Tuning a nanobody against a LytTR family protein

The target is a LytTR family DNA-binding domain-containing protein from Erythrobacteraceae.

Target sequence: MSPVRGDDTVRPKAAKLIYRLRTAIGSDLIALEMEDHYVRAHTVLGSELVLMRMRDAVAELDSLEGEQVHRSWWVARDSVTGVKRDGRNVRLQLEGGLEAPVARARLAELKQAGWL

Starting nanobody, numbered sequentially along the chain: DVQLVESGGGSVQAGGSLRLSCAASGRTSSLGIVAWFRQAPGKEREFVVAIWLDDGSTSYADSVKGRFTISVDNAKDTVYLQMNSLKPEDTAVYYCAADEGYYITLSGIDYWGLGTQVTVSS

Modelled complex:
Amino acid sequence: MSPVRGDDTVRPKAAKLIYRLRTAIGSDLIALEMEDHYVRAHTVLGSELVLMRMRDAVAELDSLEGEQVHRSWWVARDSVTGVKRDGRNVRLQLEGGLEAPVARARLAELKQAGWL
Amino acid sequence: DVQLVESGGGSVQAGGSLRLSCAASGRTSSLGIVAWFRQAPGKEREFVVAIWLDDGSTSYADSVKGRFTISVDNAKDTVYLQMNSLKPEDTAVYYCAADEGYYITLSGIDYWGLGTQVTVSS
């Protein structure tokens, strides 16, 4: 994905999101969920609210395989445990009992990429 | 490190205006986000407004939209919160917060000021 061979040491001074999460919830990321003005980071051990823009959160996850499946949800590929369909309403079932909606505009692309 | 000092608080009648300042010092060129939070007695600290310093985008709490405006003076390393049409429910200690990235973790390492009191009487 990132073709720049150059050292990532040129990235901004800010720490990556994963390194900024509390130790108590670990770094095994399941999903990001937009909640009002916050992004909720879900891990296998818990969750934490972060004041940030979703686009910045997603950009910091460029080394992790995942997709923004909905305007309010980014999902790690390895966290998906199943797919639930109710007509055109599709939801990904995730670790920890979470479910993320899939935007209708994303269905064809995600199916072709093997998510669905 | 970065230090943040709030000023401009005070008492005002409902319908009045105040302008808060958050003066930053230290390694201020590395800041990516500045935000205001407030805390009324007996309540949890709540989000008021944020500005992302890379593109100037802002996010306002619904309760203050249209009444409050955040702005930045880069020459003075100062962020302002213009508060118009003040209501008694705006009474709180207002805190400035900042981070070198583009996010503030409520449980992580952030820069916070000590707060400035705003009191709005009816």

Every structure and outcome here comes from computer prediction, with no assay behind it.

Does E100D leave binding intact? Yes, predicted binding is essentially untouched. Neither acid makes steady contact with the target from this CDR3 position. The pose shifts, but the starting sequence remains the working design.

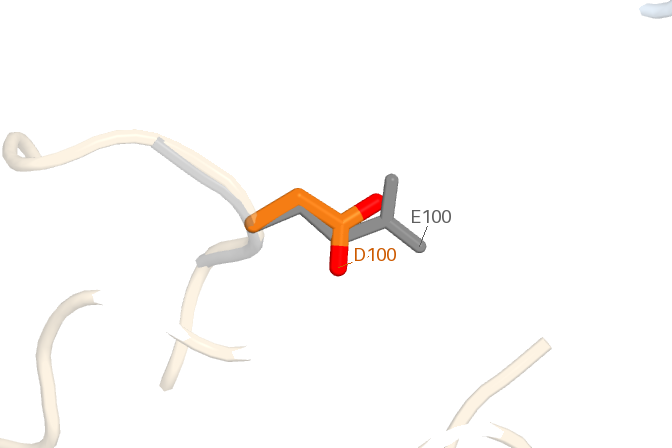
E100D with the old binder overlaid on the new pose, in the close-up colours of gray for old side chains, orange for new and blue for target residues, though none of those is near enough to draw. Dashes in these pictures mark polar contacts in a single prediction; the discussion ignores those that don't recur across predictions.

How does S57E/L106P rate as a modification? Most likely neutral, so it is set aside. In CDR2, serine's hydrogen bond to target R53 becomes salt bridges to R53 and R55. In CDR3, proline gives up leucine's contact with target Y38 and only grazes L49. A gain and a loss may be cancelling.

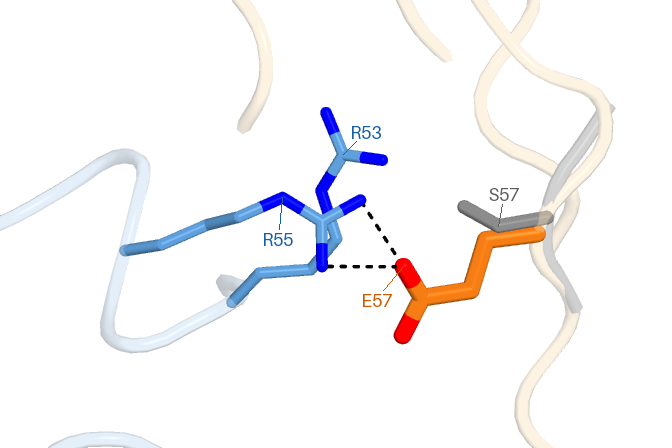
S57E with target R53 and R55.

What does W52Q/Y102K do to affinity? Predicted affinity drops sharply. The binder's W52 lies against target M52 and R53, and its Y102 against target D56. The variant has no reliable pose, so what the replacements do is unknown, though losing both aromatic surfaces is a plausible cause.

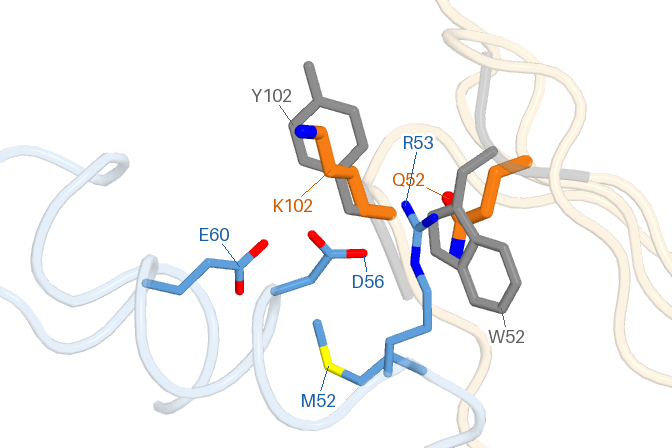
W52Q/Y102K with target M52, R53, D56 and E60.

Does S57E/Y102N disrupt association with the target? No, the prediction is that it promotes it. Glutamate again pairs with target R53 and R55, a natural match of charges, while asparagine keeps tyrosine's contact with target D56. Position 102 evidently can do without a ring. The credit cannot be divided, and both substitutions enter the working design.

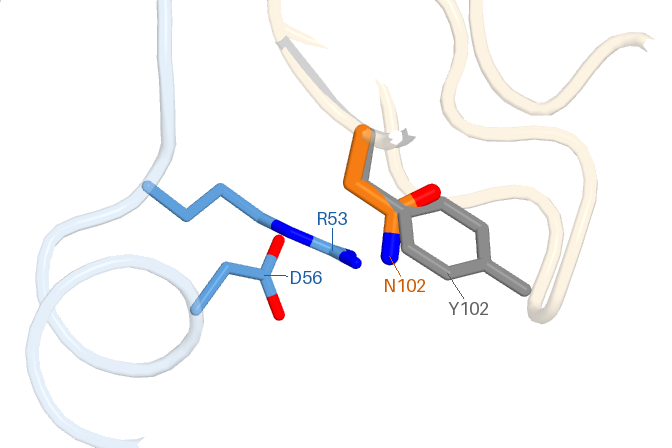
Y102N with target R53 and D56, the old binder overlaid on the new pose.

Could D99I/I104L weaken the interaction? Yes, it is predicted to weaken it greatly. In CDR3, D99 forms a salt bridge with target R20, while I104 rests against target L51 and shares a backbone hydrogen bond with it. The variant cannot be placed with confidence. Isoleucine cannot supply the lost charge, and leucine's different branching might unsettle the backbone pairing, so either could be responsible.

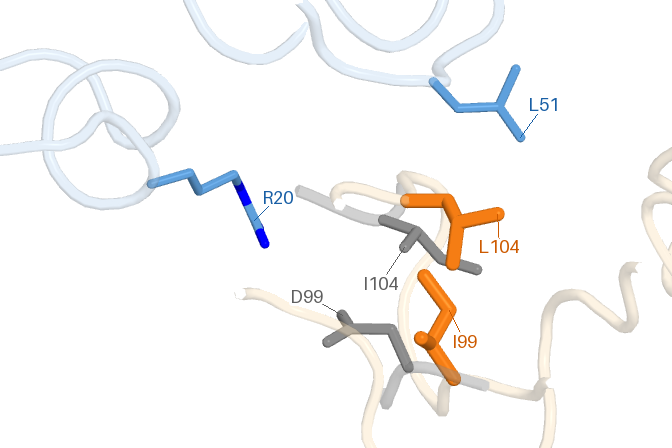
D99I/I104L with target R20 and L51.

Should we expect T105S to improve the binder? No, expect no meaningful change. Threonine touches V50 on a target strand, whereas serine, lacking its methyl group, hydrogen bonds to target E48 instead. The pose shifts and the binder's L106 regains contact with target Y38. The trade looks even, and threonine stays.

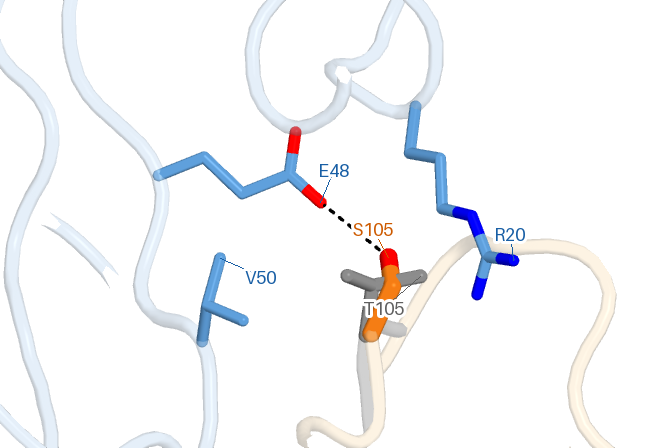
T105S with target R20, E48 and V50.

Does T105I/L106P leave binding intact? Yes, and predicted binding improves. Isoleucine keeps threonine's contact with target V50 and also reaches R20 and E48. Proline settles against target Y38, where the working design's leucine only brushes E48. Broader nonpolar contact, perhaps helped by a stiffer loop, could explain the gain. Both substitutions are carried forward.

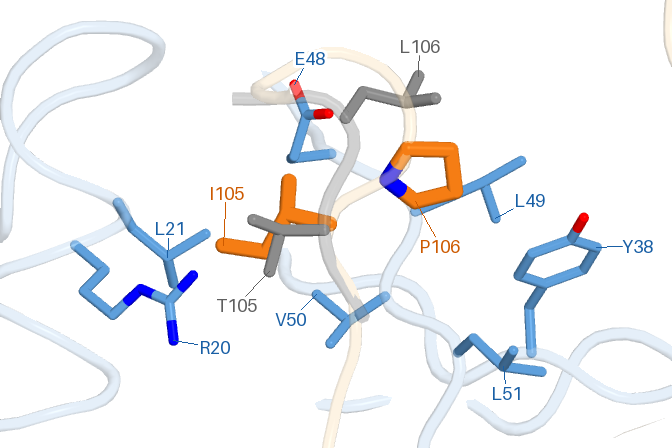
T105I/L106P with target residues including R20, Y38, E48 and V50.

How should we rate W52E/E57Q? As very harmful, by the prediction. It removes the tryptophan that covers target M52 and R53, along with the charge that pairs with target R53 and R55. No dependable pose emerges. Both variants that replace W52 fare badly, which suggests the ring matters, although neither changes it alone.

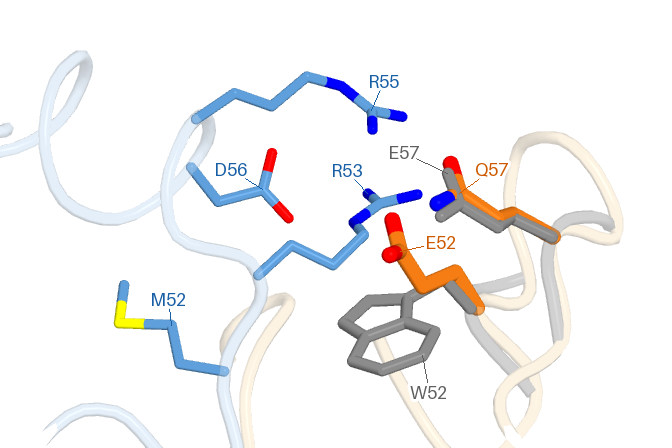
W52E/E57Q overlaid on the earlier design's pose, with target M52, R53, R55 and D56.

What is the effect of E57D/I105L on affinity? Computed affinity decreases. The shorter acid still bridges to target R53 and R55. Leucine keeps isoleucine's contacts with target R20 and E48 but loses V50, and a new salt bridge from the binder's D110 to target R20 does not rescue the variant. The missing V50 contact is the visible suspect, though aspartate's shorter reach may also matter.

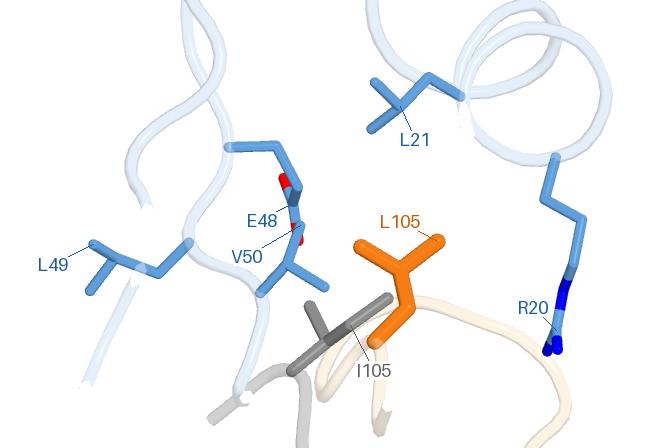
I105L with target residues including R20, E48 and V50.

Does Y103S/S107I disrupt association? Yes, in the model it does. The binder's Y103 spans target L17 and R20 on a helix as well as V50 and M52. Serine hydrogen bonds to R20 and still touches M52, but lets go of L17 and V50. Isoleucine at 107 meets target E48 without serine's hydrogen bond. The pair seems to put a polar group where bulk is useful, and bulk where a hydroxyl is useful.

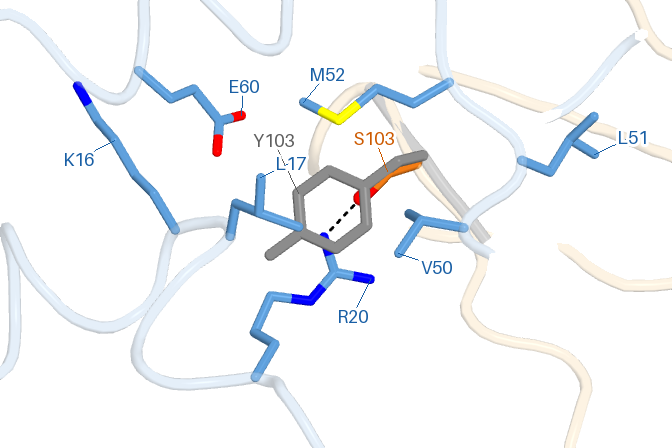
Y103S with target residues including L17, R20, V50 and M52.

Could E57S/I105T weaken the interaction? Yes, a weaker interaction is predicted. Both positions return to their starting residues: serine offers target R53 a hydrogen bond in place of the salt bridges to R53 and R55, and threonine keeps V50 but loses R20 and E48. This suggests that at least one of E57 and I105 earns its place.

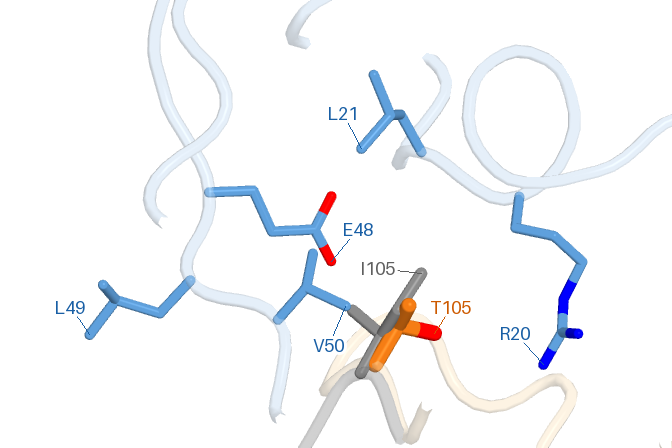
I105T with target residues including R20, E48 and V50.

Would Y103M/I105F improve the binder? No, little change is expected. Methionine covers the same target residues as tyrosine, L17, R20, V50 and M52, while phenylalanine keeps isoleucine's contacts and adds target L21. The pose shifts, and the binder's D110 pairs with target R20. This patch appears to accept different large hydrophobic side chains, but the working design stays as it is.

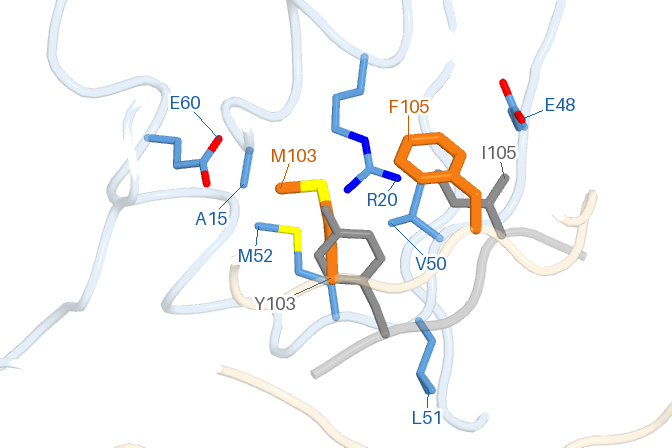
Y103M/I105F with target residues including R20, E48, V50 and M52.

Does L53F/I109V leave binding intact? Yes, and the modelled binding gets better. Neither position, in CDR2 and CDR3 respectively, touches the target steadily before or after. The only new feature puts the binder's D54 near target D56, an unpromising meeting of like charges, so the contacts do not explain the gain. Both substitutions join the working design.

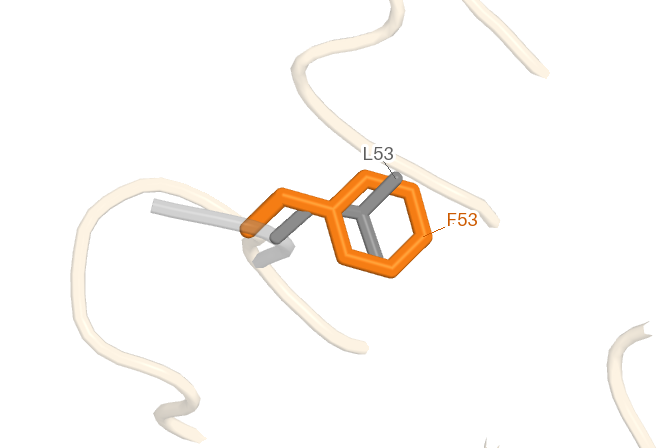
L53F with the old binder overlaid on the new pose and no target residue near enough to draw.

How does I33L/S107T rate? Most likely harmful. In CDR1, isoleucine sits against target L51, which leucine hardly reaches. Threonine at 107 preserves serine's hydrogen bond to target E48. Looser packing around L51 is the more apparent explanation, though the extra methyl at 107 cannot be cleared.

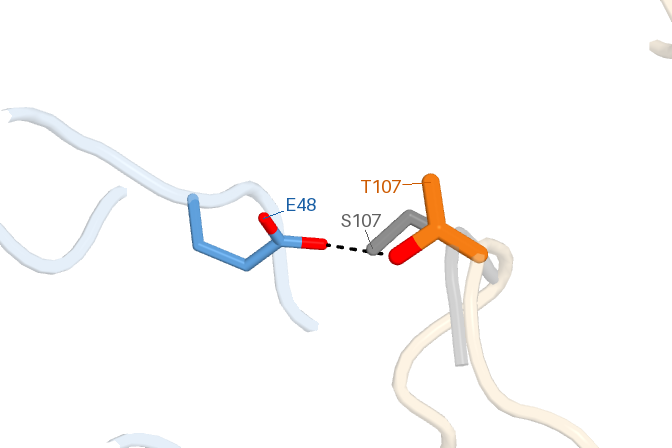
S107T with target E48.

How does D54N/Y103W affect affinity? Predicted affinity falls. Asparagine removes the like-charge pairing with target D56, but reduces the salt bridge with target R53 to a hydrogen bond. Tryptophan keeps target L17, V50 and M52 and reaches K16 and E60, yet loses tyrosine's contact with R20 and its hydrogen bond to the backbone of target A15. Weakening the hold on either arginine could account for the decline.

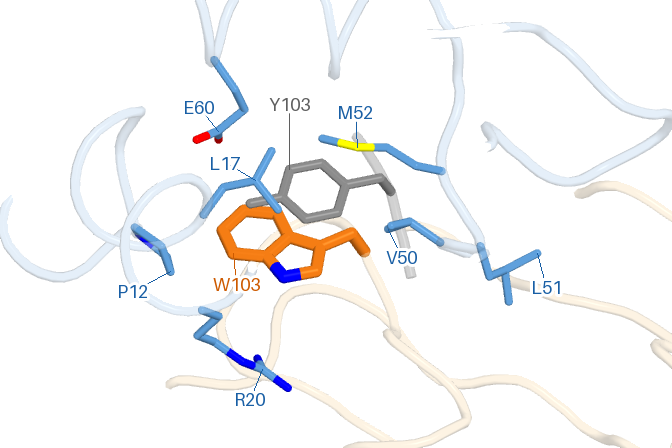
Y103W with target residues including L17, R20, V50, M52 and E60.

Does G101A disrupt association? No, association is predicted to improve. Glycine has no steady target contact, and alanine makes only a glancing one with target R20. That seems too little to explain the result, so alanine may instead help by restricting the flexibility of CDR3. It is carried forward.

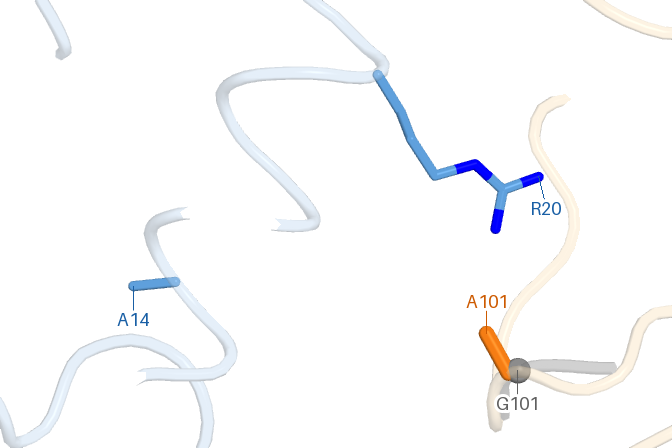
G101A with target A14 and R20.

Could S59N/P106G weaken the interaction? Yes, it likely does, according to the model. Asparagine retains serine's hydrogen bond to target H37, but glycine loses proline's light contacts with target Y38, L49 and L51. Elsewhere, the binder's I33 parts from target L51 and its S107 from target E48, while its V109 and D110 engage target R20. A more flexible CDR3 may be letting the interface rearrange.

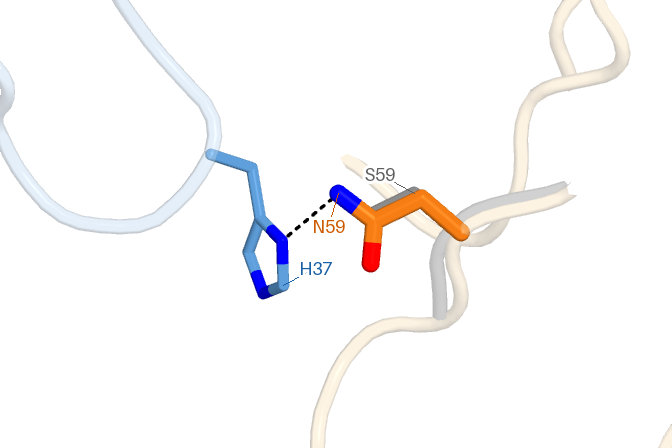
S59N with target H37.

Should we expect S59Y/S107G to improve the binder? No, expect a steep decline. Tyrosine leans against target H37 without serine's hydrogen bond, and glycine loses the hydrogen bond to target E48. The binder's Y103 regains its bond to the backbone of target A15, but that apparently cannot offset losing both serine hydroxyls.

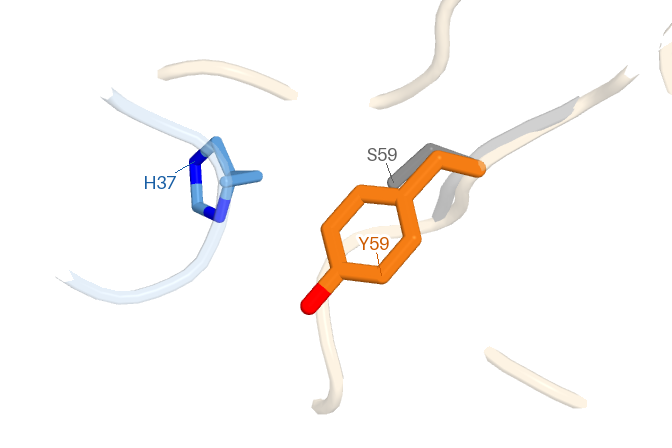
S59Y with target H37, the old binder overlaid on the new pose.

The best design overall carries L53F/S57E/G101A/Y102N/T105I/L106P/I109V. It is predicted to bind far better than the starting nanobody, and its interface is modelled with confidence.

Final sequence: DVQLVESGGGSVQAGGSLRLSCAASGRTSSLGIVAWFRQAPGKEREFVVAIWFDDGETSYADSVKGRFTISVDNAKDTVYLQMNSLKPEDTAVYYCAADEANYIIPSGVDYWGLGTQVTVSS

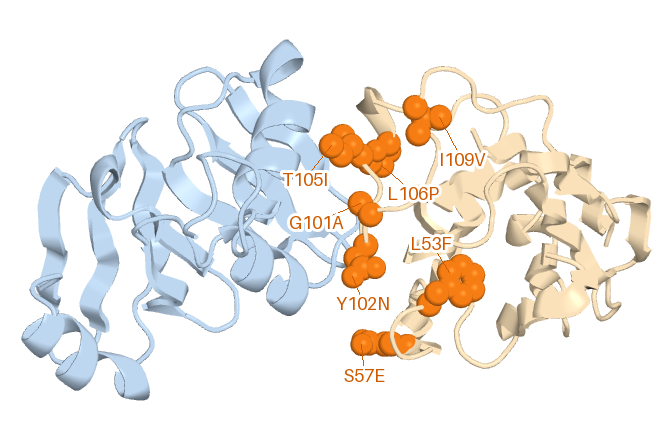
The final complex, with the target pale blue, the binder pale orange and side chains that differ from the start as orange spheres.

For this target, the predictions favor a hydrophobic core with charged and polar partners around it. The binder's I33, I104 and framework residues F37 and F47 gather around target L51, with I104 also pairing backbone to backbone. Positions 103 and 105 suit sizeable hydrophobic side chains that reach both target R20 and V50: tyrosine and isoleucine serve, and methionine with phenylalanine does about as well.

The target's arginines call for acids, with binder D54, D55 and E57 facing R53 and R55, and D99 facing R20. Binder W52 lies against target R53, and asparagine suffices at 102 beside target D56. The predictions also favor small hydrogen-bonding residues at 59 and 107, for target H37 and E48, and alanine at 101 and proline at 106 over glycine.

They argue against polar replacements for W52, neutralizing those acids, serine or tryptophan at 103, and removing the hydrogen bonds at 59 and 107. Even swapping isoleucine for leucine at 33, 104 or 105 appears only in variants that fare worse. Most of these warnings come from paired substitutions, so they mark likely risks without proving the cost of any single change.